# Design review of a minibinder against tRNA (cytidine(34)-2'-O)-methyltransferase

The starting design was a 69-residue minibinder modelled against tRNA (cytidine(34)-2'-O)-methyltransferase from Pseudomonadota. All structures and binding outcomes here were computed, with no affinity measurements behind them.

Target sequence: MFDIVLVHPEIPPNTGNVIRLAANTGARLHLVEPLGFTLEDKQLKRAGLDYHDLATMQVHPSWPACRVALQGKPTYAFTSRAHQLYTDIRYGADDAFVFGAEAQGLPEKILGEFPAERRVRLPMRPGNRSLNLSNAVAIVVYEAWRQQGFR

Starting design: QNGPPFEVIFTSVETLMRFIRRSLGEAPDSPLTVEELVARFEKKYPDEGAKAYLDANGNWVLNFRLPPQ

This is the structural model for those sequences.
């Protein structure tokens, strides 16, 4: 079971899309406060309308609280400053994937907890356009799931 | 008939209270207790079947069903 962690997510539609993705792929979803939105937001609620299974997420008051909930499982931070491509990693069946806020990415204090082998990037064409948060999550989860044979 | 179930698990009571205060339009320093906040949250979403409970790990859970499209 993969874990997806959104640290300080700011934009309701992005979080809503990740909720749907987590439900469709069987991943657990974690949000780390502060959040830039309320959970009653219509765009967040709308993203959940098409599920057949229980959609769940955990909301944590801080990154240390979330880290405890991850129980020491292998955890990767996704940042444009990493050297390893997301396809170069051999993912385990229970790995956790950590993503930062839409505007600022992961805070340096949090990113600094990850050794270089646990920092990972998605490739971009020259021109330095950021991927939408929910797209980045989907790309990583589907690659890791592909490596597990979609089981 | 209700839509798919939806759960939000809070790993601290204070996180739950912040969530519910925002959902109800209460001030961040509202004097309402967690029990009062939960009761009002459950009343705000009657068609969704909103429920709040403690799980086996001692975490607060808000469970409700999203309306069908």
């Amino acid at each position: 079971m993969f874990d997806i962690v959104l640290v300080h997510p700011e934009i309701p539609p992005n979080t809503g899309n990740v909720i749907r993705l987590a439900a469709n792929t069987g991943a657990r979803l974690h949000l780390v406060e502060p959040l830039g939105f309320t959970l009653e937001d219509k765009q967040l609620k709308r993203a959940g309308l098409d599920y057949h299974d229980l959609a769940t997420m955990q909301v944590h008051p801080s990154w240390p609280a979330c880290r405890v909930a991850l129980q020491g499982k292998p955890t990767y931070a996704f940042t444009s400053r990493a050297h390893q491509l997301y396809t170069d990693i051999r993912y385990g069946a229970d790995d956790a994937f950590v993503f930062g806020a839409e505007a600022q990415g992961l805070p340096e204090k949090i990113l600094g907890e990850f050794p270089a082998e646990r920092r990972v990037r998605l490739p971009m064409r020259p021109g330095n356009r950021s991927l939408n948060l929910s797209n980045a999550v989907a790309i990583v989860v589907y690659e890791a799931w592909r490596q597990q044979g979609f089981r | 008939q209700n839509g798919p179930p939806f759960e939000v698990i809070f790993t601290s009571v204070e996180t739950l209270m912040r969530f519910i205060r925002r959902s109800l339009g209460e001030a961040p320093d509202s004097p309402l207790t967690v029990e009062e906040l939960v009761a009002r949250f459950e009343k705000k979403y009657p068609d969704e079947g909103a429920k709040a409970y403690l799980d086996a790990n001692g975490n607060w859970v808000l469970n409700f069903r999203l309306p069908p499209q």

The binder's first strand paired with a target strand through backbone hydrogen bonds to target Ala55, Met57 and Val59. Its first helix lay against target Glu33, Thr38 and Leu39, while binder Lys44 and Tyr45 reached target Glu40. Each candidate was made from, and compared with, the working design, meaning the best binder so far.

Candidate 1. F6R/T11I/L66T replaced binder Phe6, which rested against target Ile19, Ala55 and Met57; Thr11, hydrogen-bonded to target Val59 and His60; and Leu66, which touched target Leu49. The candidate was predicted to bind worse. It could not be placed reliably. A charge in the nonpolar surroundings of position 6 was one possible cause.

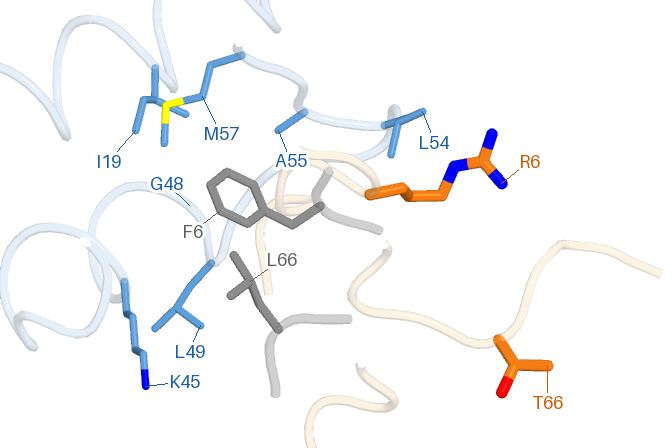
F6R and L66T on the earlier pose near target Ile19, Leu49, Ala55 and Met57, with old side chains gray, new ones orange and target residues blue. Dashes in these pictures mark polar contacts in a single prediction; the text follows the consensus of the predictions, so the two can differ.

Candidate 2. In T11L/T15L/S23R, the original threonines had hydrogen-bonded to target His60 and Glu33 respectively, while binder Ser23 grazed target Glu40. This combination underperformed in silico. No dependable binding mode emerged, perhaps because leucine has no hydroxyl to offer either polar partner.

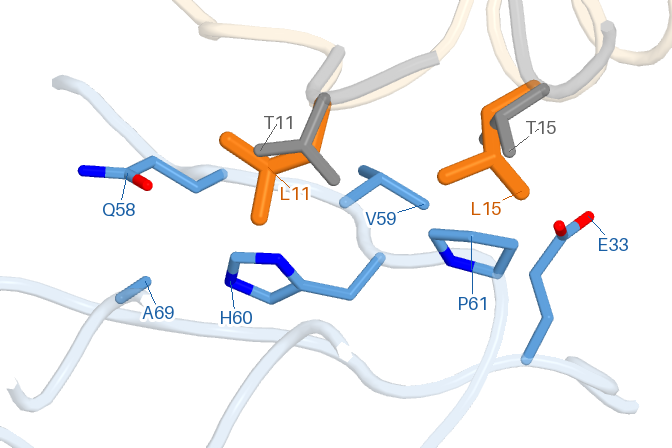
T11L and T15L on the earlier pose, near target Glu33, Val59 and His60.

Candidate 3. R18M exchanged the arginine that formed a salt bridge with target Glu33. A weaker binder was expected. Its placement was uncertain, suggesting that the charge pair, which methionine cannot form, helped locate the helix.

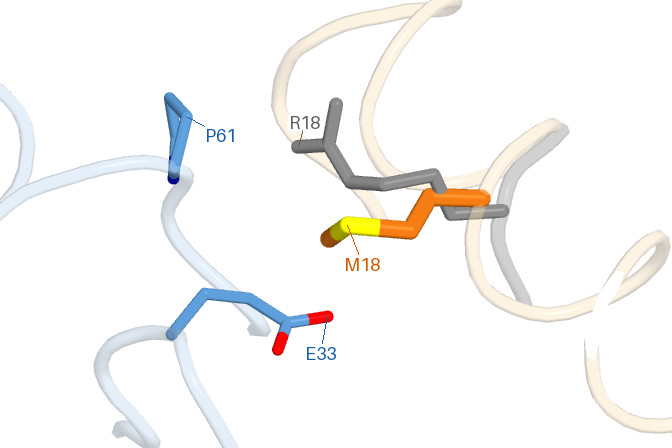
R18M with target Glu33 and Pro61.

Candidate 4. F6L put leucine in place of the ring lying against target Ile19, Ala55 and Met57. The modelled interface improved greatly, and this became the working design. Binder Leu6 kept steady contact only with target Ala55, so the contacts did not explain the gain. A smaller hydrophobic group may have fitted more easily beside the paired strands.

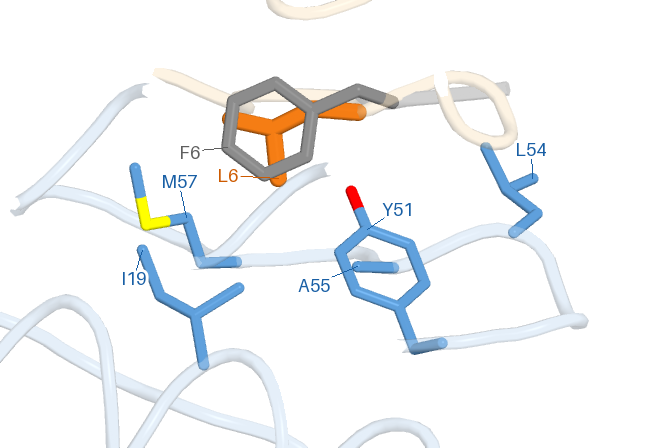
F6L with target Ile19, Ala55 and Met57.

Candidate 5. P4A/L6I/L66K changed binder Pro4, next to target Tyr51 and His52; Leu6, on target Ala55; and Leu66, then on target Lys45. Predicted binding was far worse. Binder Ala4 and Ile6 made only glancing contacts, although Lys66 met target Leu49. Losing proline's rigidity or leucine's shape could have loosened the strand.

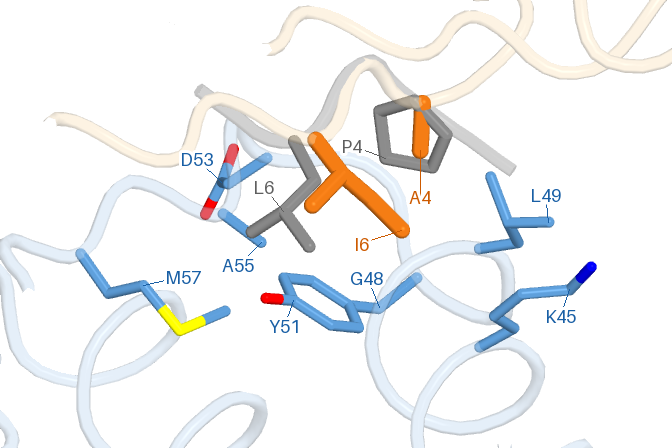
L6I and P4A with target Tyr51, Ala55 and Met57.

Candidate 6. Q1V altered the binder's first residue, which had no lasting contact with the target. It underperformed in silico. Valine made none either; elsewhere, binder Thr11 lost its packing against target His60 and binder Ser12 met target Pro61. These distant changes offered no clear explanation.

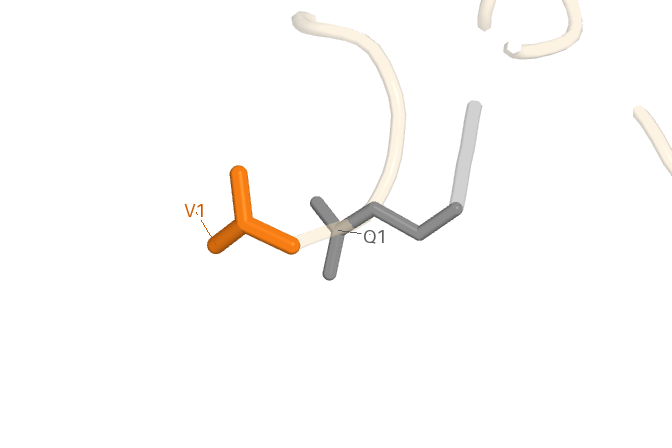
Q1V, with the old binder laid onto the new pose and no target residue nearby.

Candidate 7. T15S removed a methyl group from a helix residue that hydrogen-bonded to target Glu33 and leaned on both it and target Val59. The candidate was predicted to bind better and was carried forward. Binder Ser15 kept the hydrogen bond, Ser12 reached target Pro61, and binder Arg22 bonded to the backbone of target Phe37. The smaller side chain probably let the helix settle without giving up its hydroxyl.

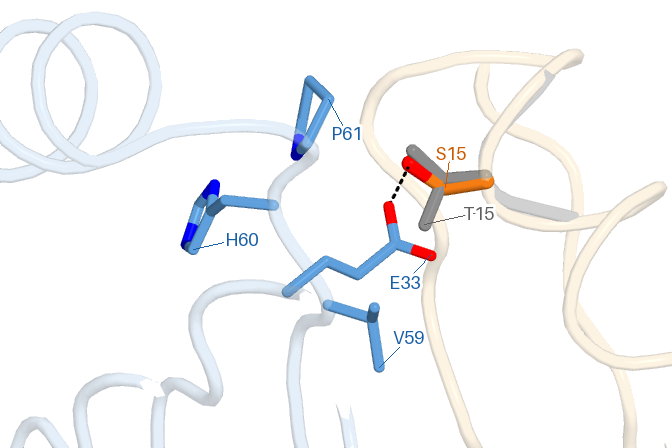
T15S with target Glu33, Val59 and Pro61.

Candidate 8. I9F/P68F involved binder Ile9, a strand-pairing residue lying across target Thr56 and Gln58, and binder Pro68, which brushed target Leu49. The modelled interface deteriorated. Binder Phe9 retained its predecessor's contacts and Phe68 rested on target Leu49, but binder Glu7 and Thr11 lost hydrogen bonds to target Thr56 and His60, respectively. A ring on the strand may have disturbed its neighbours.

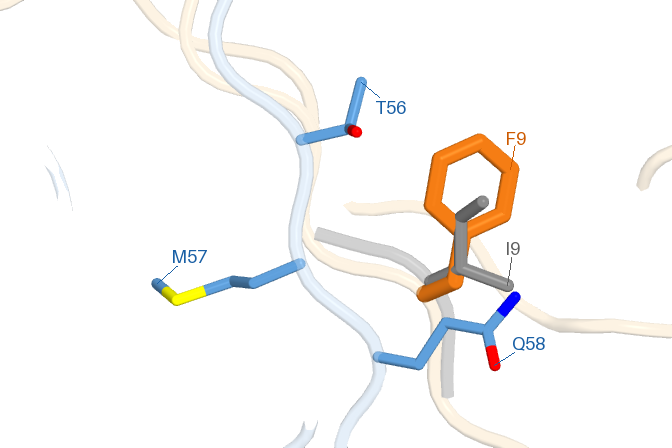
I9F with target Thr56, Met57 and Gln58.

Candidate 9. L6E/S15Y replaced the leucine on target Ala55 and the serine bonded to target Glu33. This was expected to be a much weaker binder. No reliable pose was found. Burying a carboxylate and crowding the helix with tyrosine were both plausible causes.

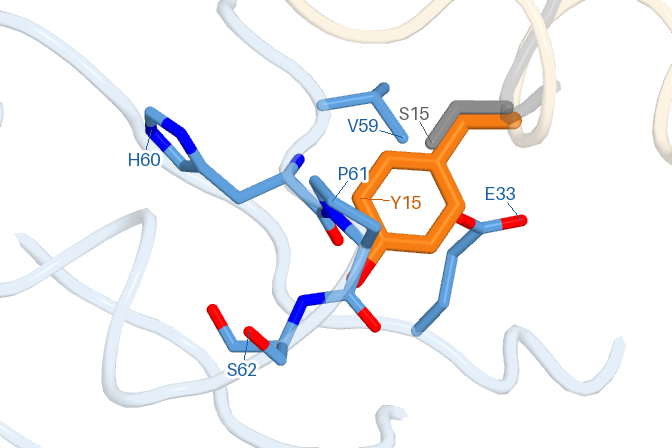
S15Y on the earlier pose, near target Glu33, Val59 and Pro61.

Candidate 10. F10W enlarged the aromatic side chain resting on target Val59. Binding was predicted to be worse. Binder Trp10 touched the same residue, and binder Glu48 gained a salt bridge to target Lys45. The contacts left the result unexplained, though the indole may have been too bulky.

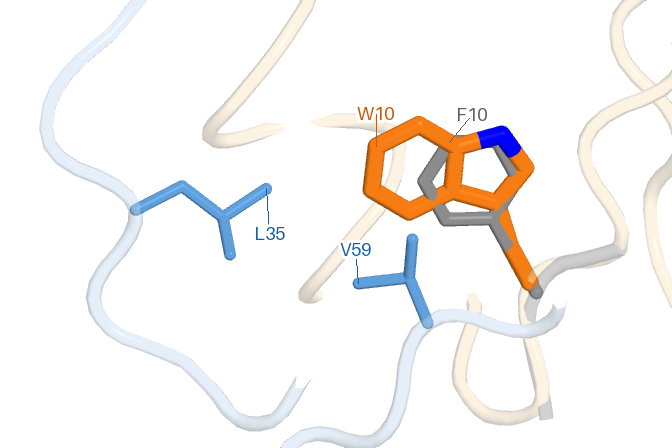
F10W with target Leu35 and Val59.

Candidate 11. V8T introduced a hydroxyl where valine met target Met57. Predicted binding was essentially unchanged, and the working design stayed as it was. Binder Thr8 touched target Met57 and Val59, while binder Ser23 took over from Tyr45 in hydrogen-bonding to target Glu40. Threonine's valine-like shape probably accounted for the tolerance.

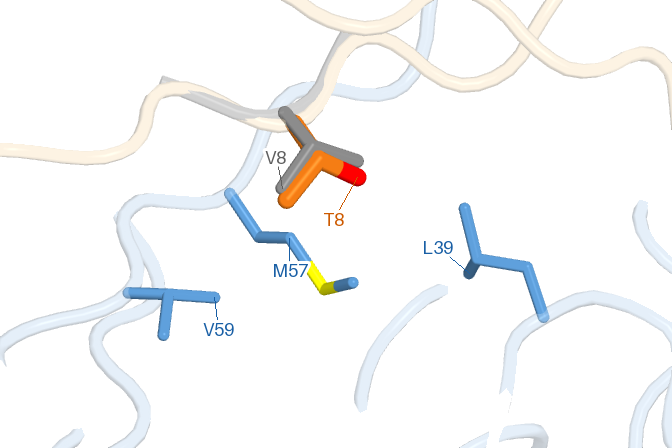
V8T with target Leu39, Met57 and Val59.

Candidate 12. I9L/R22K/Y45W changed binder Ile9, on target Thr56 and Gln58; Arg22, bonded to the backbone of target Leu35 and Phe37; and Tyr45, which touched target Leu39 and bonded to target Glu40. The candidate underperformed in silico. Each new residue kept only some contacts: Leu9 lost target Thr56, Lys22 the bond to target Phe37, and Trp45 both target Leu39 and its hydrogen bond. These losses may have added up.

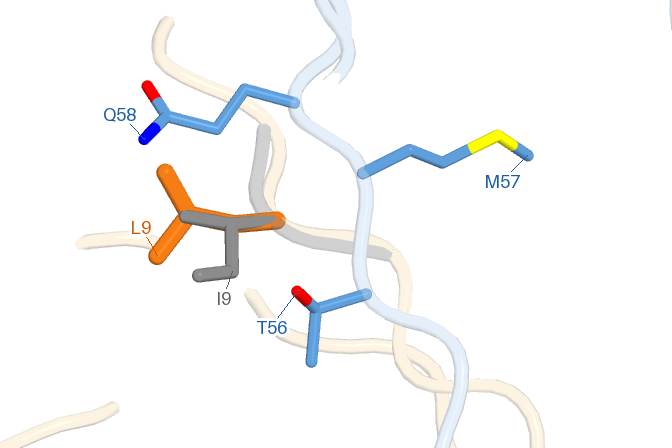
I9L with target Thr56, Met57 and Gln58.

Candidate 13. E48R/F64I replaced binder Glu48, which had no steady partner, and Phe64, which lay on target Leu39. The pair outperformed the working design in silico and was adopted. Binder Ile64 stayed on target Leu39 and binder Arg48 just brushed it, while binder Thr11 lost its bonds to target Val59 and His60. The contacts did not account for the gain, although a positive charge near target Glu40 may have helped.

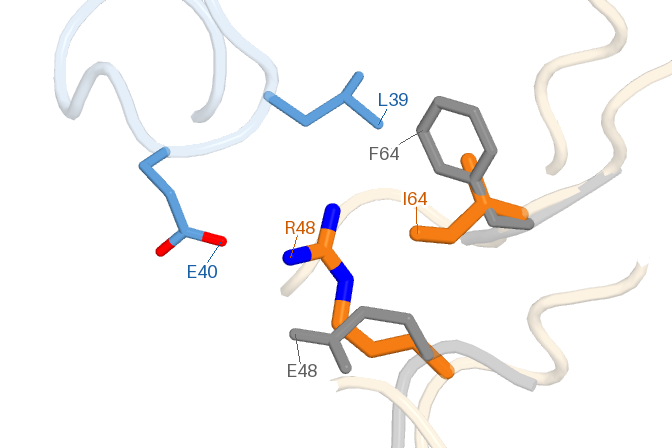
F64I and E48R with target Leu39 and Glu40.

Candidate 14. F10V shortened the side chain covering target Val59. The modelled interface deteriorated sharply. Valine scarcely reached that residue, and binder Glu7 came away from target Leu54. Together with the tryptophan result, this suggested that phenylalanine was close to the preferred size.

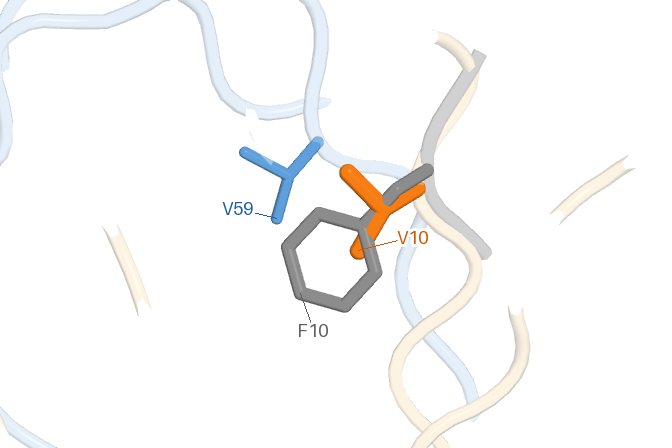
F10V with target Val59.

Candidate 15. R22Y exchanged the arginine that lay on target Thr38 and bonded to the backbone of target Leu35 and Phe37. The candidate was expected to be a weaker binder. Tyrosine sat against target Phe37 and Thr38 without either bond, and binder Phe41 and Ile64 lost target Leu39. This stretch of backbone seemed to favor arginine's several hydrogen-bond donors.

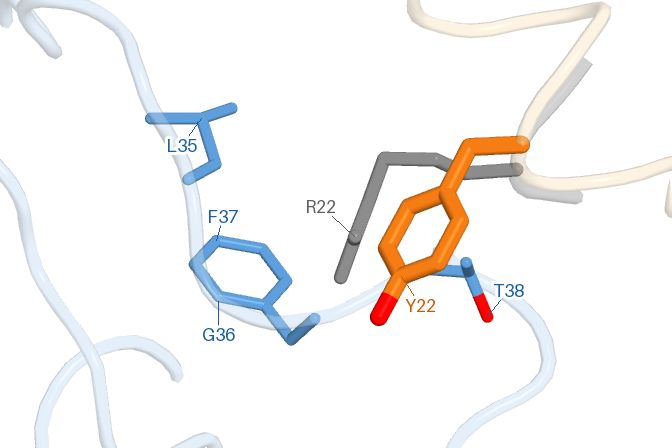
R22Y with target Leu35, Phe37 and Thr38.

Candidate 16. E7V/Y45K replaced side chains that hydrogen-bonded to target Thr56 and Glu40, respectively. It was predicted to bind worse. Binder Val7 preserved the strand pairing and packing but not the side-chain bond, and Lys45 hardly reached target Glu40 despite its opposite charge. Those losses apparently outweighed the hydrogen bonds that binder Thr11 regained.

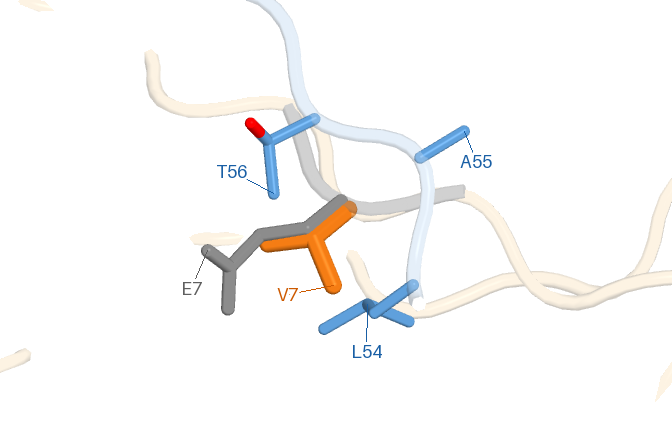
E7V with target Leu54, Ala55 and Thr56.

Candidate 17. F19Q/S23M/Y45F changed binder Phe19, against target Leu35 and Leu39; Ser23, which skimmed target Thr38, Leu39 and Glu40; and Tyr45, bonded to target Glu40. The modelled interface improved, and all three replacements were kept. Binder Gln19 hydrogen-bonded to the backbone of target Phe37 and Leu39, binder Met23 packed where serine had only skimmed, and Phe45 stayed against target Glu40 without the bond. Satisfying the loop's backbone and filling space beside it may both have contributed.

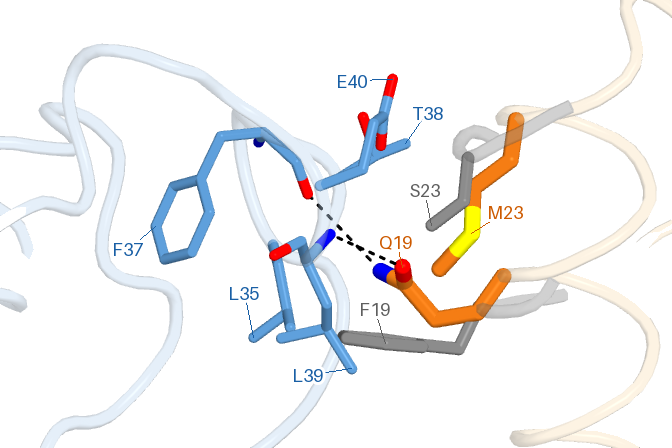
F19Q and S23M with target Phe37, Thr38, Leu39 and Glu40.

Candidate 18. F10I/Q19F replaced the ring now touching target Leu39 and Val59 and the glutamine bonded to the target loop's backbone. The candidate underperformed by a wide margin in silico. Binder Ile10 only grazed target Val59, while binder Phe19 met target Leu39 without hydrogen bonds. Isoleucine probably shared valine's lack of reach, but the two replacements' effects could not be separated.

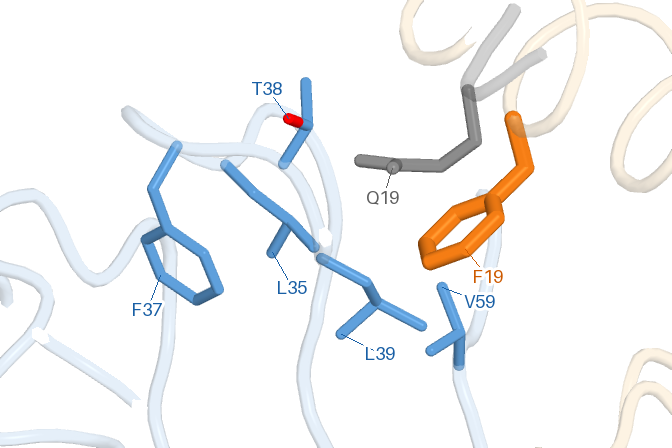
Q19F with target Phe37, Thr38 and Leu39.

Candidate 19. L6Q/R22G/P67K altered binder Leu6, by then against target Ile19, Ala55 and Met57; Arg22, on target Leu35 and Thr38; and Pro67, on target Lys42 and Lys45. Much weaker binding was predicted. The binder shifted: its Gln6 moved to target Leu49 and Leu54, its Gly22 and Lys67 made little or no contact, and its Pro5 lost the backbone bond to target Ala55. Removing anchors from both strand and helix likely allowed the slip.

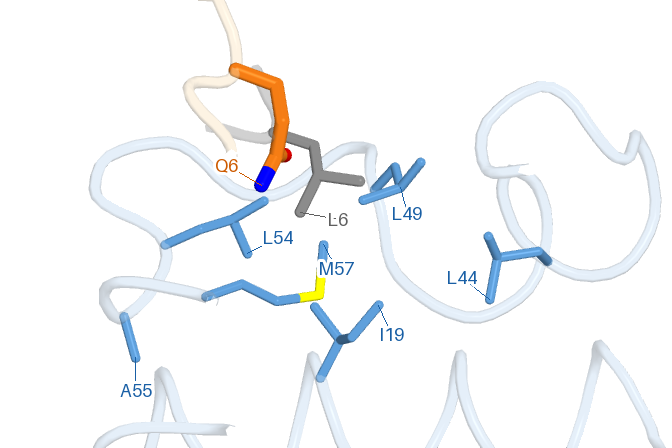
L6Q with target Ile19, Leu49, Leu54 and Ala55.

The best design overall was candidate 17, carrying F6L/T15S/F19Q/S23M/Y45F/E48R/F64I. It was predicted to bind far better than the starting design, and its interface was modelled with confidence.

Final design: QNGPPLEVIFTSVESLMRQIRRMLGEAPDSPLTVEELVARFEKKFPDRGAKAYLDANGNWVLNIRLPPQ

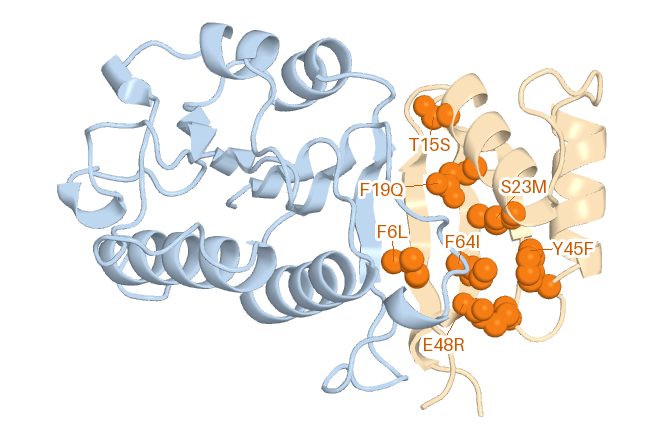
The final complex, with the target pale blue, the binder pale orange and side chains that differ from the start as orange spheres.

The predictions favored a binder strand paired with the backbone of target Ala55, Met57 and Val59 and carrying hydrophobic side chains of closely matched size. The clearest preferences were leucine at binder position 6, facing target Ile19, Ala55 and Met57, and phenylalanine at position 10, over target Leu39 and Val59. Binder position 8 accepted valine or threonine. Binder Glu7, Ile9 and Thr11 appeared worth keeping, though they were changed only in combinations.

On the binder's helix, the models favored a small hydroxyl side chain at 15 and arginine at 18 for target Glu33, with arginine at 22 for the target loop's backbone. Binder Gln19, Met23 and Phe45 were supported as a group, as were Arg48 and Ile64, all gathered around target Phe37 to Glu40. The predictions argued against resizing binder Phe10 or removing either of those helix arginines and, less firmly because other replacements came with them, against polar or charged residues at position 6 and bulky ones at 15.